Mutating a Minibinder Against a Ribosomal Protein L7/L12 Domain

The target is the ribosomal protein L7/L12 C-terminal domain-containing protein from Burkholderia ubonensis.

Target sequence: MRALRRYTDCFNHNRTQIMEKMTSEQRRARILELQTELNRLRAEELIELGTEVDYKLVMSECRELVQKGDRVKAVNHYRLKTGSGLREAYDVMQQFA

Starting binder sequence: MSERERLYRAAFAGLGVDPDRIDEAVRLMERDDMEEVRDLVADSKEADGDPELGEVALEIMRENVRDFLAAIDEGDEERADELLEAQLRRLDQ

The predicted pose of the binder on its target:
Amino acid sequence: MRALRRYTDCFNHNRTQIMEKMTSEQRRARILELQTELNRLRAEELIELGTEVDYKLVMSECRELVQKGDRVKAVNHYRLKTGSGLREAYDVMQQFA
Amino acid sequence: MSERERLYRAAFAGLGVDPDRIDEAVRLMERDDMEEVRDLVADSKEADGDPELGEVALEIMRENVRDFLAAIDEGDEERADELLEAQLRRLDQ
């Protein structure tokens, strides 16, 4: 567990909010927006770089997951690594059942 | 913002939930209103209105959250980061 460092002092609450232009809720919402945009940009970058999917390795990893009883994890792993849709990944993993 | 909330938002985005509905989805999760979450997930791009795929998608999300929280509890920050990044790295359109 990380030790939390607190600089909090409710005494300065109003000044801090004014200087930052954001409440705690607004800051968290902004972080989510930035994280979502980052994910989109990274996906575009991987496509632009022409990253090839090593289907043999991915299938081997998914087969291990299915053999361990983790078929849902195998479905998710396949779709994340290959970029396929959920239906395609679901159908592919059913072949290992 | 809690790490759990970050994971939920990333997971909904990765399922292709309309960005305008992600705030609603997180609020439903916070209320533990799983019937409405299930309906929302079934309408996502990944589930394409198919209830069976919606259930698979929801189970994927539940397992990812469970694995993330377990990694945090064990202090395995590398695994926790990998789990979160995998959700953020979804390559679909």

All structures and binding changes here are computed predictions, not measurements.

Design 1. A11I replaces Ala11 in the first helix of the starting binder, which has no reliable placement on the target and so no contacts to assign. The modelled interface improves greatly, and this becomes the best design so far. Ile11 makes no consistent contact with the target, so the effect is probably indirect, perhaps through better filling of the binder's core.

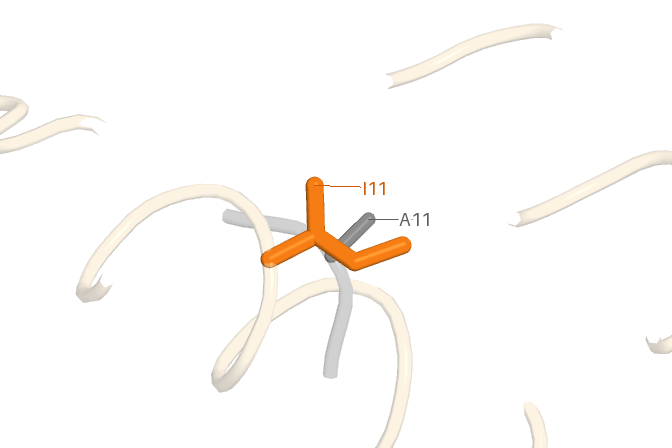
A11I is shown with no target residue near enough to draw; in all close-ups the old side chain is gray, the new one orange and target residues blue. In every panel, a dashed line is a polar contact in that particular model; a bond that most other predictions lack is treated as absent in the text.

Design 2. R90Q/Q93R alters the binder's C-terminal end. Arg90 lies against target Arg79 and Leu80, pairing positive with positive, and hydrogen-bonds to the backbone of target Ser84. Gln93 bonds to the backbone of target Gly83. Predicted affinity increases, and both mutations are kept. Gln90 retains its predecessor's contacts and hydrogen-bonds to Arg79, while Arg93 finds no regular partner. The binder resettles: its Glu46 and Ala47 bond to target Arg87, and its Asp48 loses a salt bridge there. Relief of charge repulsion is a plausible cause, though neither mutation is tested alone.

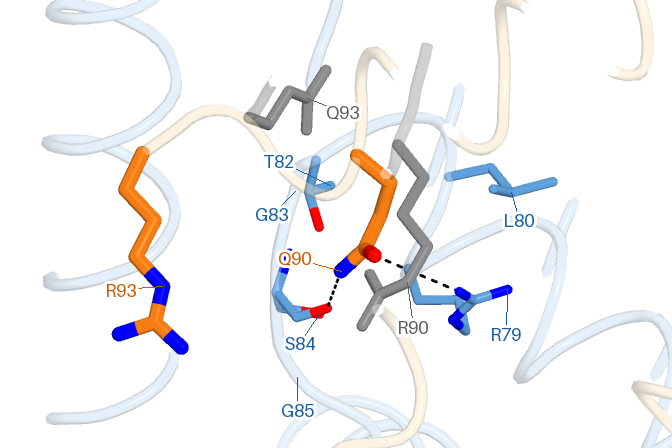
R90Q/Q93R is shown with target Arg79, Leu80 and Thr82 through Gly85.

Design 3. E46L removes a binder loop glutamate that rests against target Gly85 and Leu86 and hydrogen-bonds to the backbone of Leu86 and Arg87. The variant is expected to be a much weaker binder and is dropped. Leu46 touches only Leu86, the binder moves, and its Glu52 loses target Arg71 and Tyr90. A carboxylate suits the exposed backbone NH groups at the start of a helix, and leucine's inability to bond to them likely explains the loss.

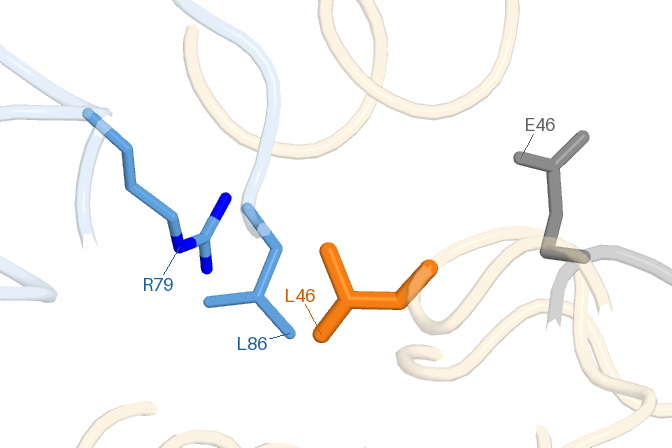
E46L is shown with target Arg79 and Leu86, with the old binder superimposed on the new pose.

Design 4. A47E/Q87L changes binder Ala47, whose backbone bonds to target Arg87, and binder Gln87, which grazes target Arg79 and Leu80 from the fifth helix. The pair is predicted to diminish binding sharply and is discarded. The complex can no longer be modelled reliably, so contacts cannot show which mutation is responsible.

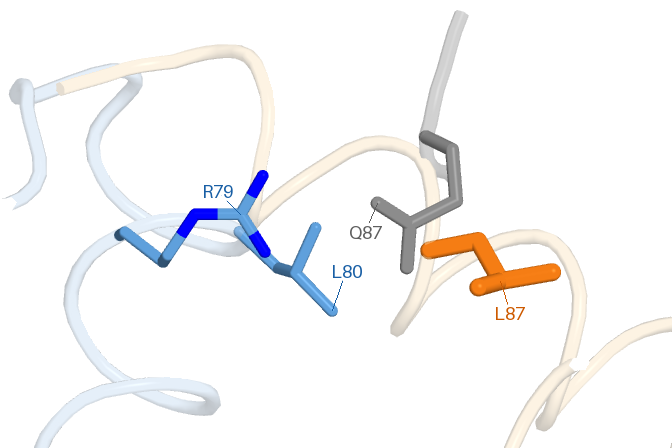
Q87L is shown near target Arg79 and Leu80, with the variant superimposed on the earlier pose.

Design 5. A57F/R93N replaces binder Ala57, in the fourth helix at the fringe of target Leu86, and the terminal Arg93, which has no regular partner. This design ranks far worse than the best design so far and is set aside. Phe57 reaches Leu86 and Asn93 meets target Gly83, but the binder shifts and its Glu46 and Leu53 lose their nonpolar contact with Leu86. The large ring may crowd out these neighbors.

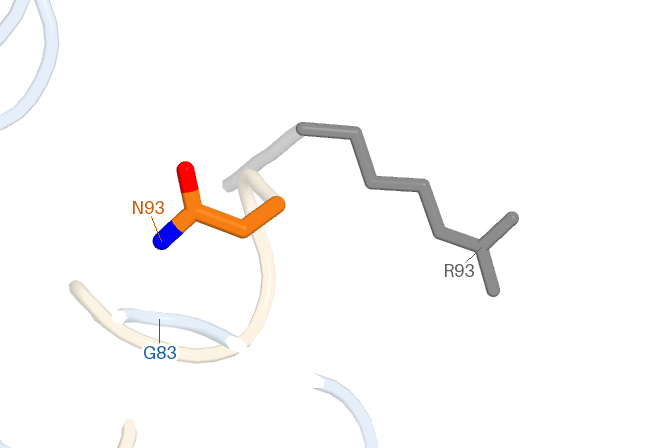
R93N is shown with target Gly83, with the old binder superimposed on the new pose.

Design 6. In L15F/Q87F, aromatic rings replace binder Leu15, which brushes target Arg79 and Leu86 from the first helix, and binder Gln87, at the edge of target Arg79 and Leu80. The modelled interface deteriorates, and neither mutation is retained. Phe15 leans on Arg79, while Phe87 has no lasting contact. The binder repositions, and its Glu46 and Ala47 give up bonds to target Arg87, which may outweigh the new contacts.

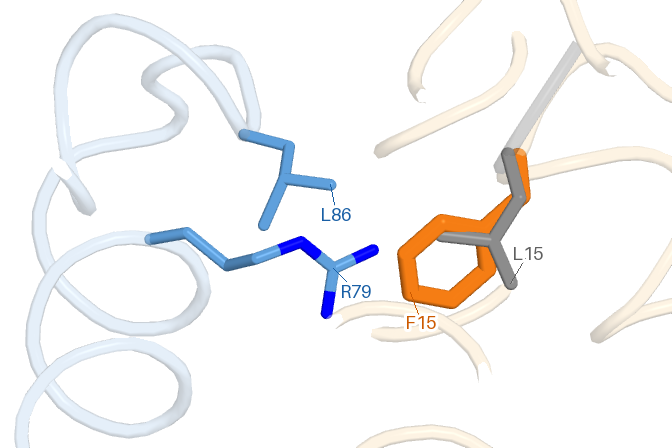
L15F is shown with target Arg79 and Leu86, with the old binder superimposed on the new pose.

Design 7. G14D/L15Q puts polar side chains at binder Gly14, which skims target Arg79, and Leu15, which skims both Arg79 and target Leu86. Predicted affinity decreases, so the pair is dropped. Asp14 forms a salt bridge with Arg79, Gln15 only brushes Leu86, and binder Asp48 regains its bridge to target Arg87. Yet in the altered pose, binder Glu46 and Ala47 again lose bonds to Arg87. Added salt bridges apparently do not compensate.

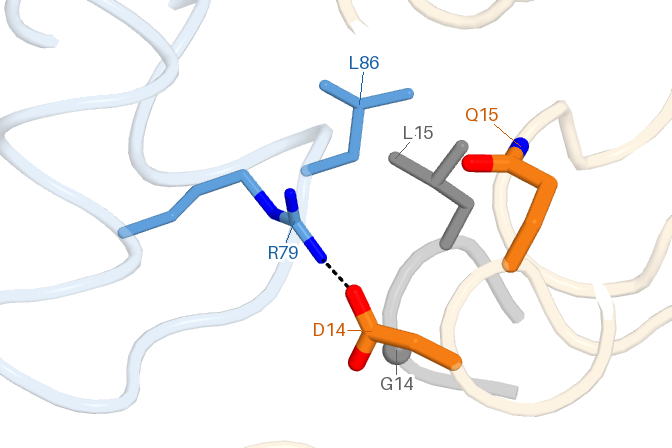
G14D/L15Q is shown with target Arg79 and Leu86.

Design 8. E59Q/Q90E removes a charge from binder Glu59, which rests on target Val72, and adds one at binder Gln90, which contacts target Arg79, Leu80 and Ser84. A weaker binder is expected, and the variant is not kept. Gln59 stays on Val72, while Glu90 forms a salt bridge with Arg79 but lets go of Ser84. The binder moves, and the same loop bonds to target Arg87 break, suggesting that pairing an acid with Arg79 draws the loop out of position.

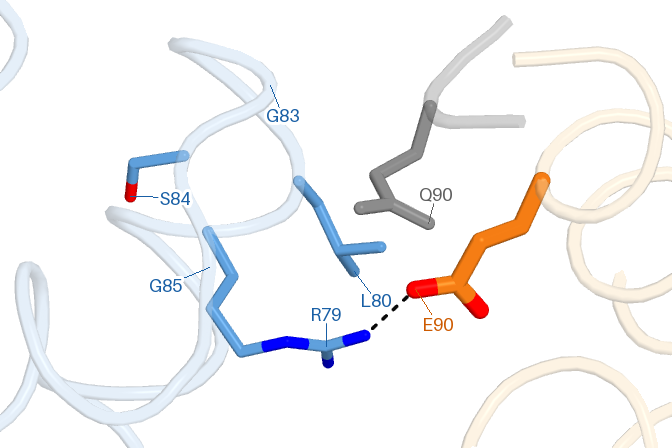
Q90E is shown with target Arg79, Leu80 and Gly83 through Gly85.

Design 9. D50E/E63W alters two acidic binder residues: Asp50, in a loop, forms a salt bridge with target Arg87, and Glu63, in the fourth helix, forms one with target Lys73. The design ranks far worse and is rejected. No dependable binding arrangement emerges. Tryptophan is bulky and cannot supply the charge that pairs with Lys73, but the longer acid at position 50 may also contribute.

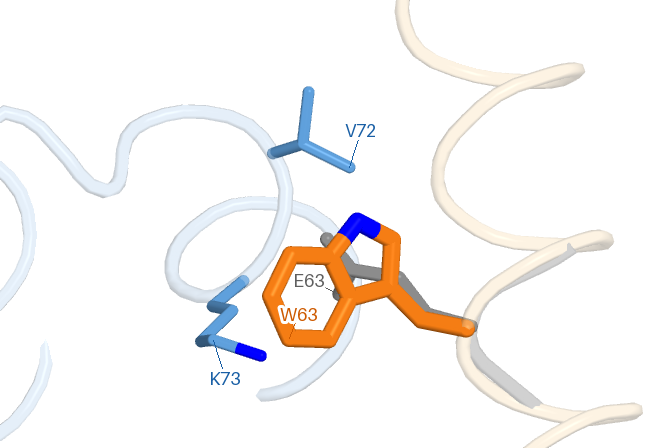
E63W is shown near target Val72 and Lys73, with the variant superimposed on the earlier pose.

Design 10. V41L enlarges binder Val41, a third-helix residue with no consistent target contact. The mutation is predicted to boost binding and joins the best design so far. Leu41 also stays clear of the target, but binder Leu15 now sits firmly against target Arg79. A small adjustment within the binder may present its binding face better.

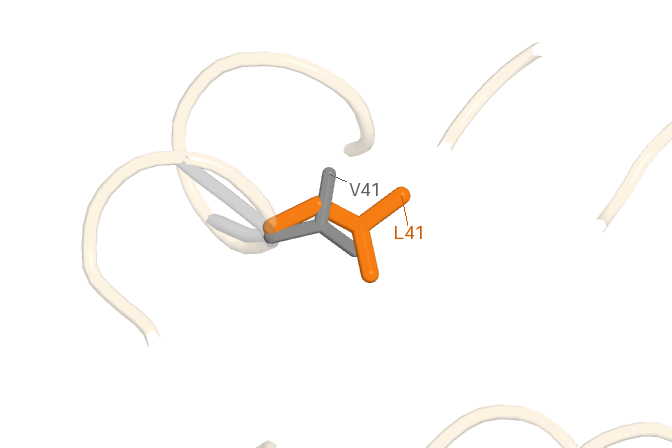
V41L is shown with no target residue near enough to draw.

Design 11. L15F/D50E enlarges binder Leu15, now against target Arg79 and Leu86, and lengthens binder Asp50, the salt-bridge partner of target Arg87. Predicted affinity falls, and both mutations are discarded. Each new residue keeps the old one's partners, but binder Glu46 loses target Gly85 and its bond to the Arg87 backbone, while binder Ile60 trades target Val75 for Val72. The extra bulk may disturb the surrounding fit.

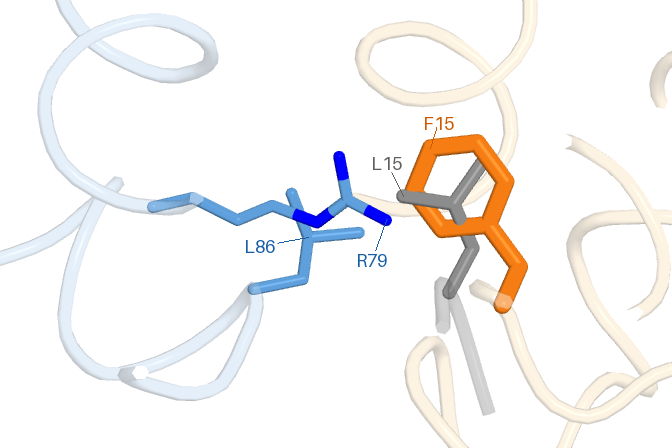
L15F is shown with target Arg79 and Leu86.

Design 12. A47L/R93V puts branched nonpolar side chains at binder Ala47, whose backbone bonds to target Arg87, and binder Arg93, which now lies against target Gly83. The modelled interface deteriorates, so the pair is left behind. Both contacts survive, and Leu47 also reaches target Leu86, but binder Glu46 and Leu53 no longer nestle against it. As with Phe57, a larger residue seems to displace existing contacts on Leu86.

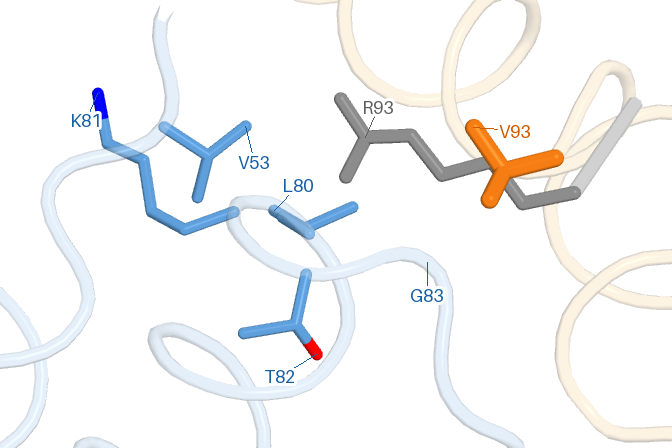
R93V is shown with target Val53 and Leu80 through Gly83.

Design 13. I60A/R93Q shortens binder Ile60, which covers target Val75 and Asn76 from the fourth helix, and neutralizes binder Arg93, beside target Gly83. The variant is expected to be a weaker binder and is dropped. Ala60 reaches only Asn76, and Gln93 hardly meets Gly83. Binder Leu15 and Leu53 also leave target Leu86, and binder Gln90 leaves target Leu80. Reduced nonpolar coverage is the likely cost, though the two mutations are not separated.

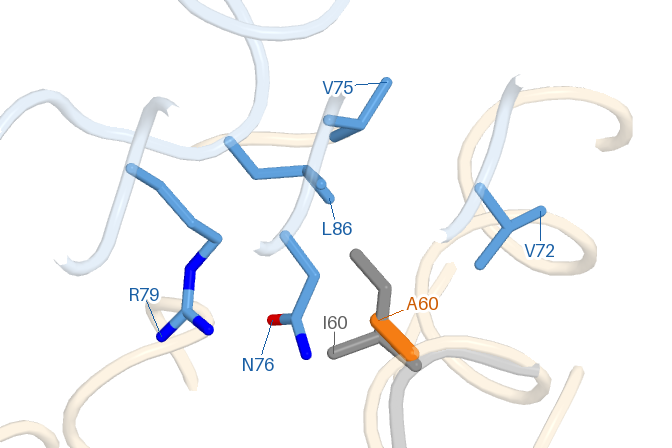
I60A is shown with target Val72, Val75, Asn76, Arg79 and Leu86.

Design 14. E46Y/L53W replaces binder Glu46, bonded to the backbone of target Leu86 and Arg87, and binder Leu53, which fits against target Leu86, Arg87 and Tyr90. Predicted affinity decreases steeply, and the variant is rejected. It has no trustworthy placement on the target. Given E46L, losing the carboxylate could be enough, so this says little about tryptophan at position 53.

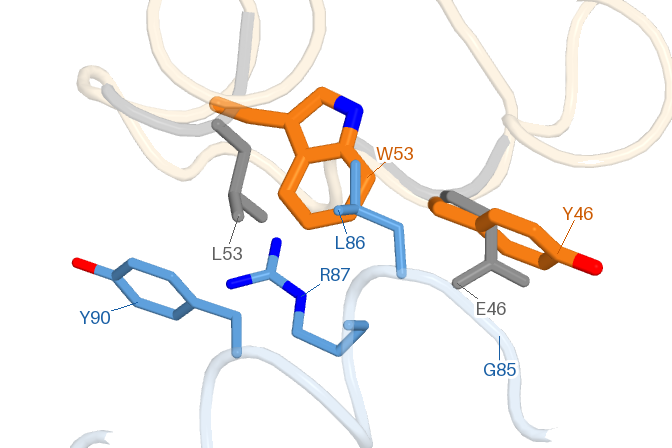
E46Y/L53W is shown near target Gly85, Leu86, Arg87 and Tyr90, with the variant superimposed on the earlier pose.

Design 15. E59R/Q90S reverses the charge of binder Glu59, on target Val72, and shortens binder Gln90, which touches target Arg79 and Leu80 and bonds to the backbone of target Ser84. The modelled interface improves, making this the best design so far. Arg59 still rests on Val72, Ser90 keeps only Leu80, and binder Leu15 loses target Leu86. The contacts do not explain the gain, and neither mutation can be credited alone.

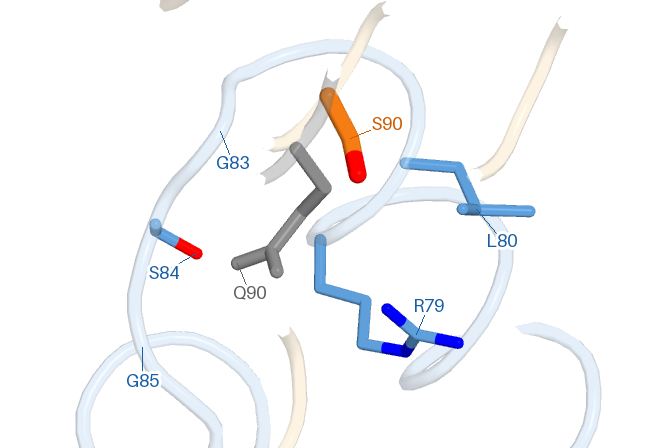
Q90S is shown with target Arg79, Leu80 and Gly83 through Gly85.

Design 16. R59M substitutes an uncharged chain for binder Arg59, which lies against target Val72. The design ranks about the same, and arginine stays. Met59 makes the same contact, and binder Glu63 draws closer against target Lys73. Position 59 appears not to need a positive charge, perhaps because either long side chain can cover Val72.

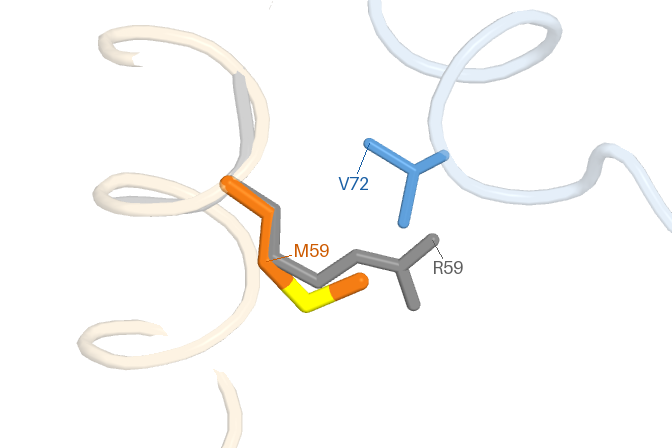
R59M is shown with target Val72, with the old binder superimposed on the new pose.

Design 17. S90K places a long, positive side chain at binder Ser90, which touches target Leu80. It is predicted to diminish binding greatly and is not kept. Lys90 retains Leu80 but presses its charge close to target Arg79. Binder Gln87 loses a hydrogen bond to Arg79, and binder Glu46 loses its bonds to target Arg87. This single mutation supports the inference from design 2 that positive charge here is repelled by Arg79.

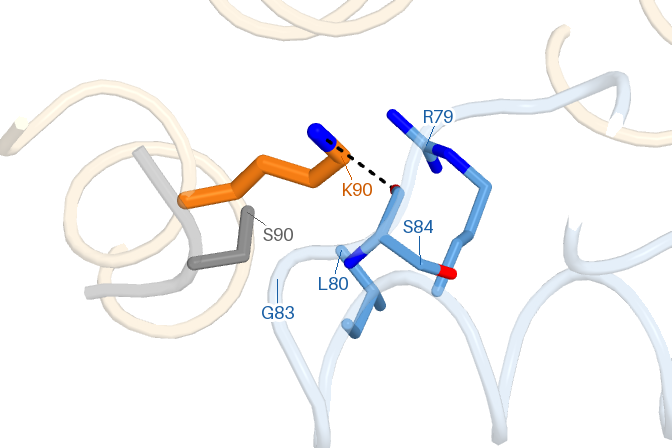
S90K is shown with target Arg79, Leu80, Gly83 and Ser84.

The best design overall is design 15, which carries A11I/V41L/E59R/R90S/Q93R relative to the start. It ranks far better than the starting binder, and its interface is predicted with confidence.

Final binder sequence: MSERERLYRAIFAGLGVDPDRIDEAVRLMERDDMEEVRDLLADSKEADGDPELGEVALRIMRENVRDFLAAIDEGDEERADELLEAQLRSLDR

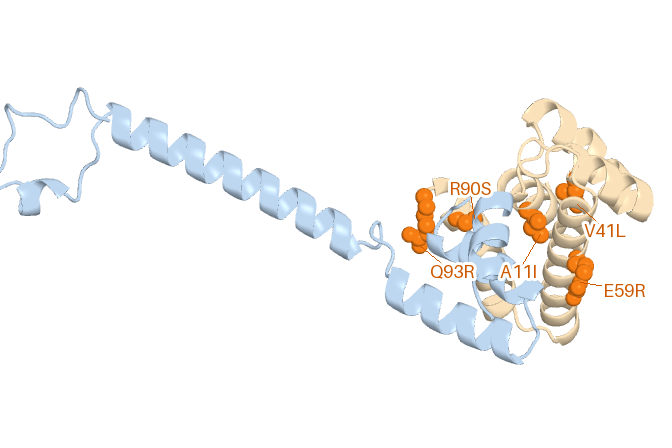
The final complex is shown with the target in pale blue, the binder in pale orange and the side chains that differ from the start as orange spheres.

The predictions favor a binder that holds the start of the target helix at Leu86 and Arg87, using a carboxylate at binder position 46 and the backbone of positions 46 and 47. Along the binder's fourth helix, they favor moderately sized nonpolar residues: Leu53 on target Leu86 and Tyr90, Val56 on Tyr90, and Ile60 on target Val75 and Asn76. Arginine or methionine at position 59 covers target Val72. Polar contacts complete this face, with binder Glu52, Glu63 and Asn64 meeting target Tyr90, Lys73 and Asn76, respectively, although none is tested alone.

Around target Arg79 and Leu80, the favored binder residues are uncharged: Leu15, Gln87 and serine or glutamine at position 90. Binder Arg93 adds contacts with target Lys81 through Gly83, and Ile11 and Leu41 appear to help without touching the target.

The clearest things to avoid are losing the acid at binder position 46 and placing a positive charge at position 90. Paired mutations also argue, less firmly, against extra bulk around target Leu86, new acids facing target Arg79, shrinking binder Ile60 and replacing binder Glu63 with a large aromatic residue. In these models, a new contact seldom pays off when it loosens the binder loop's hold on target Leu86 and Arg87.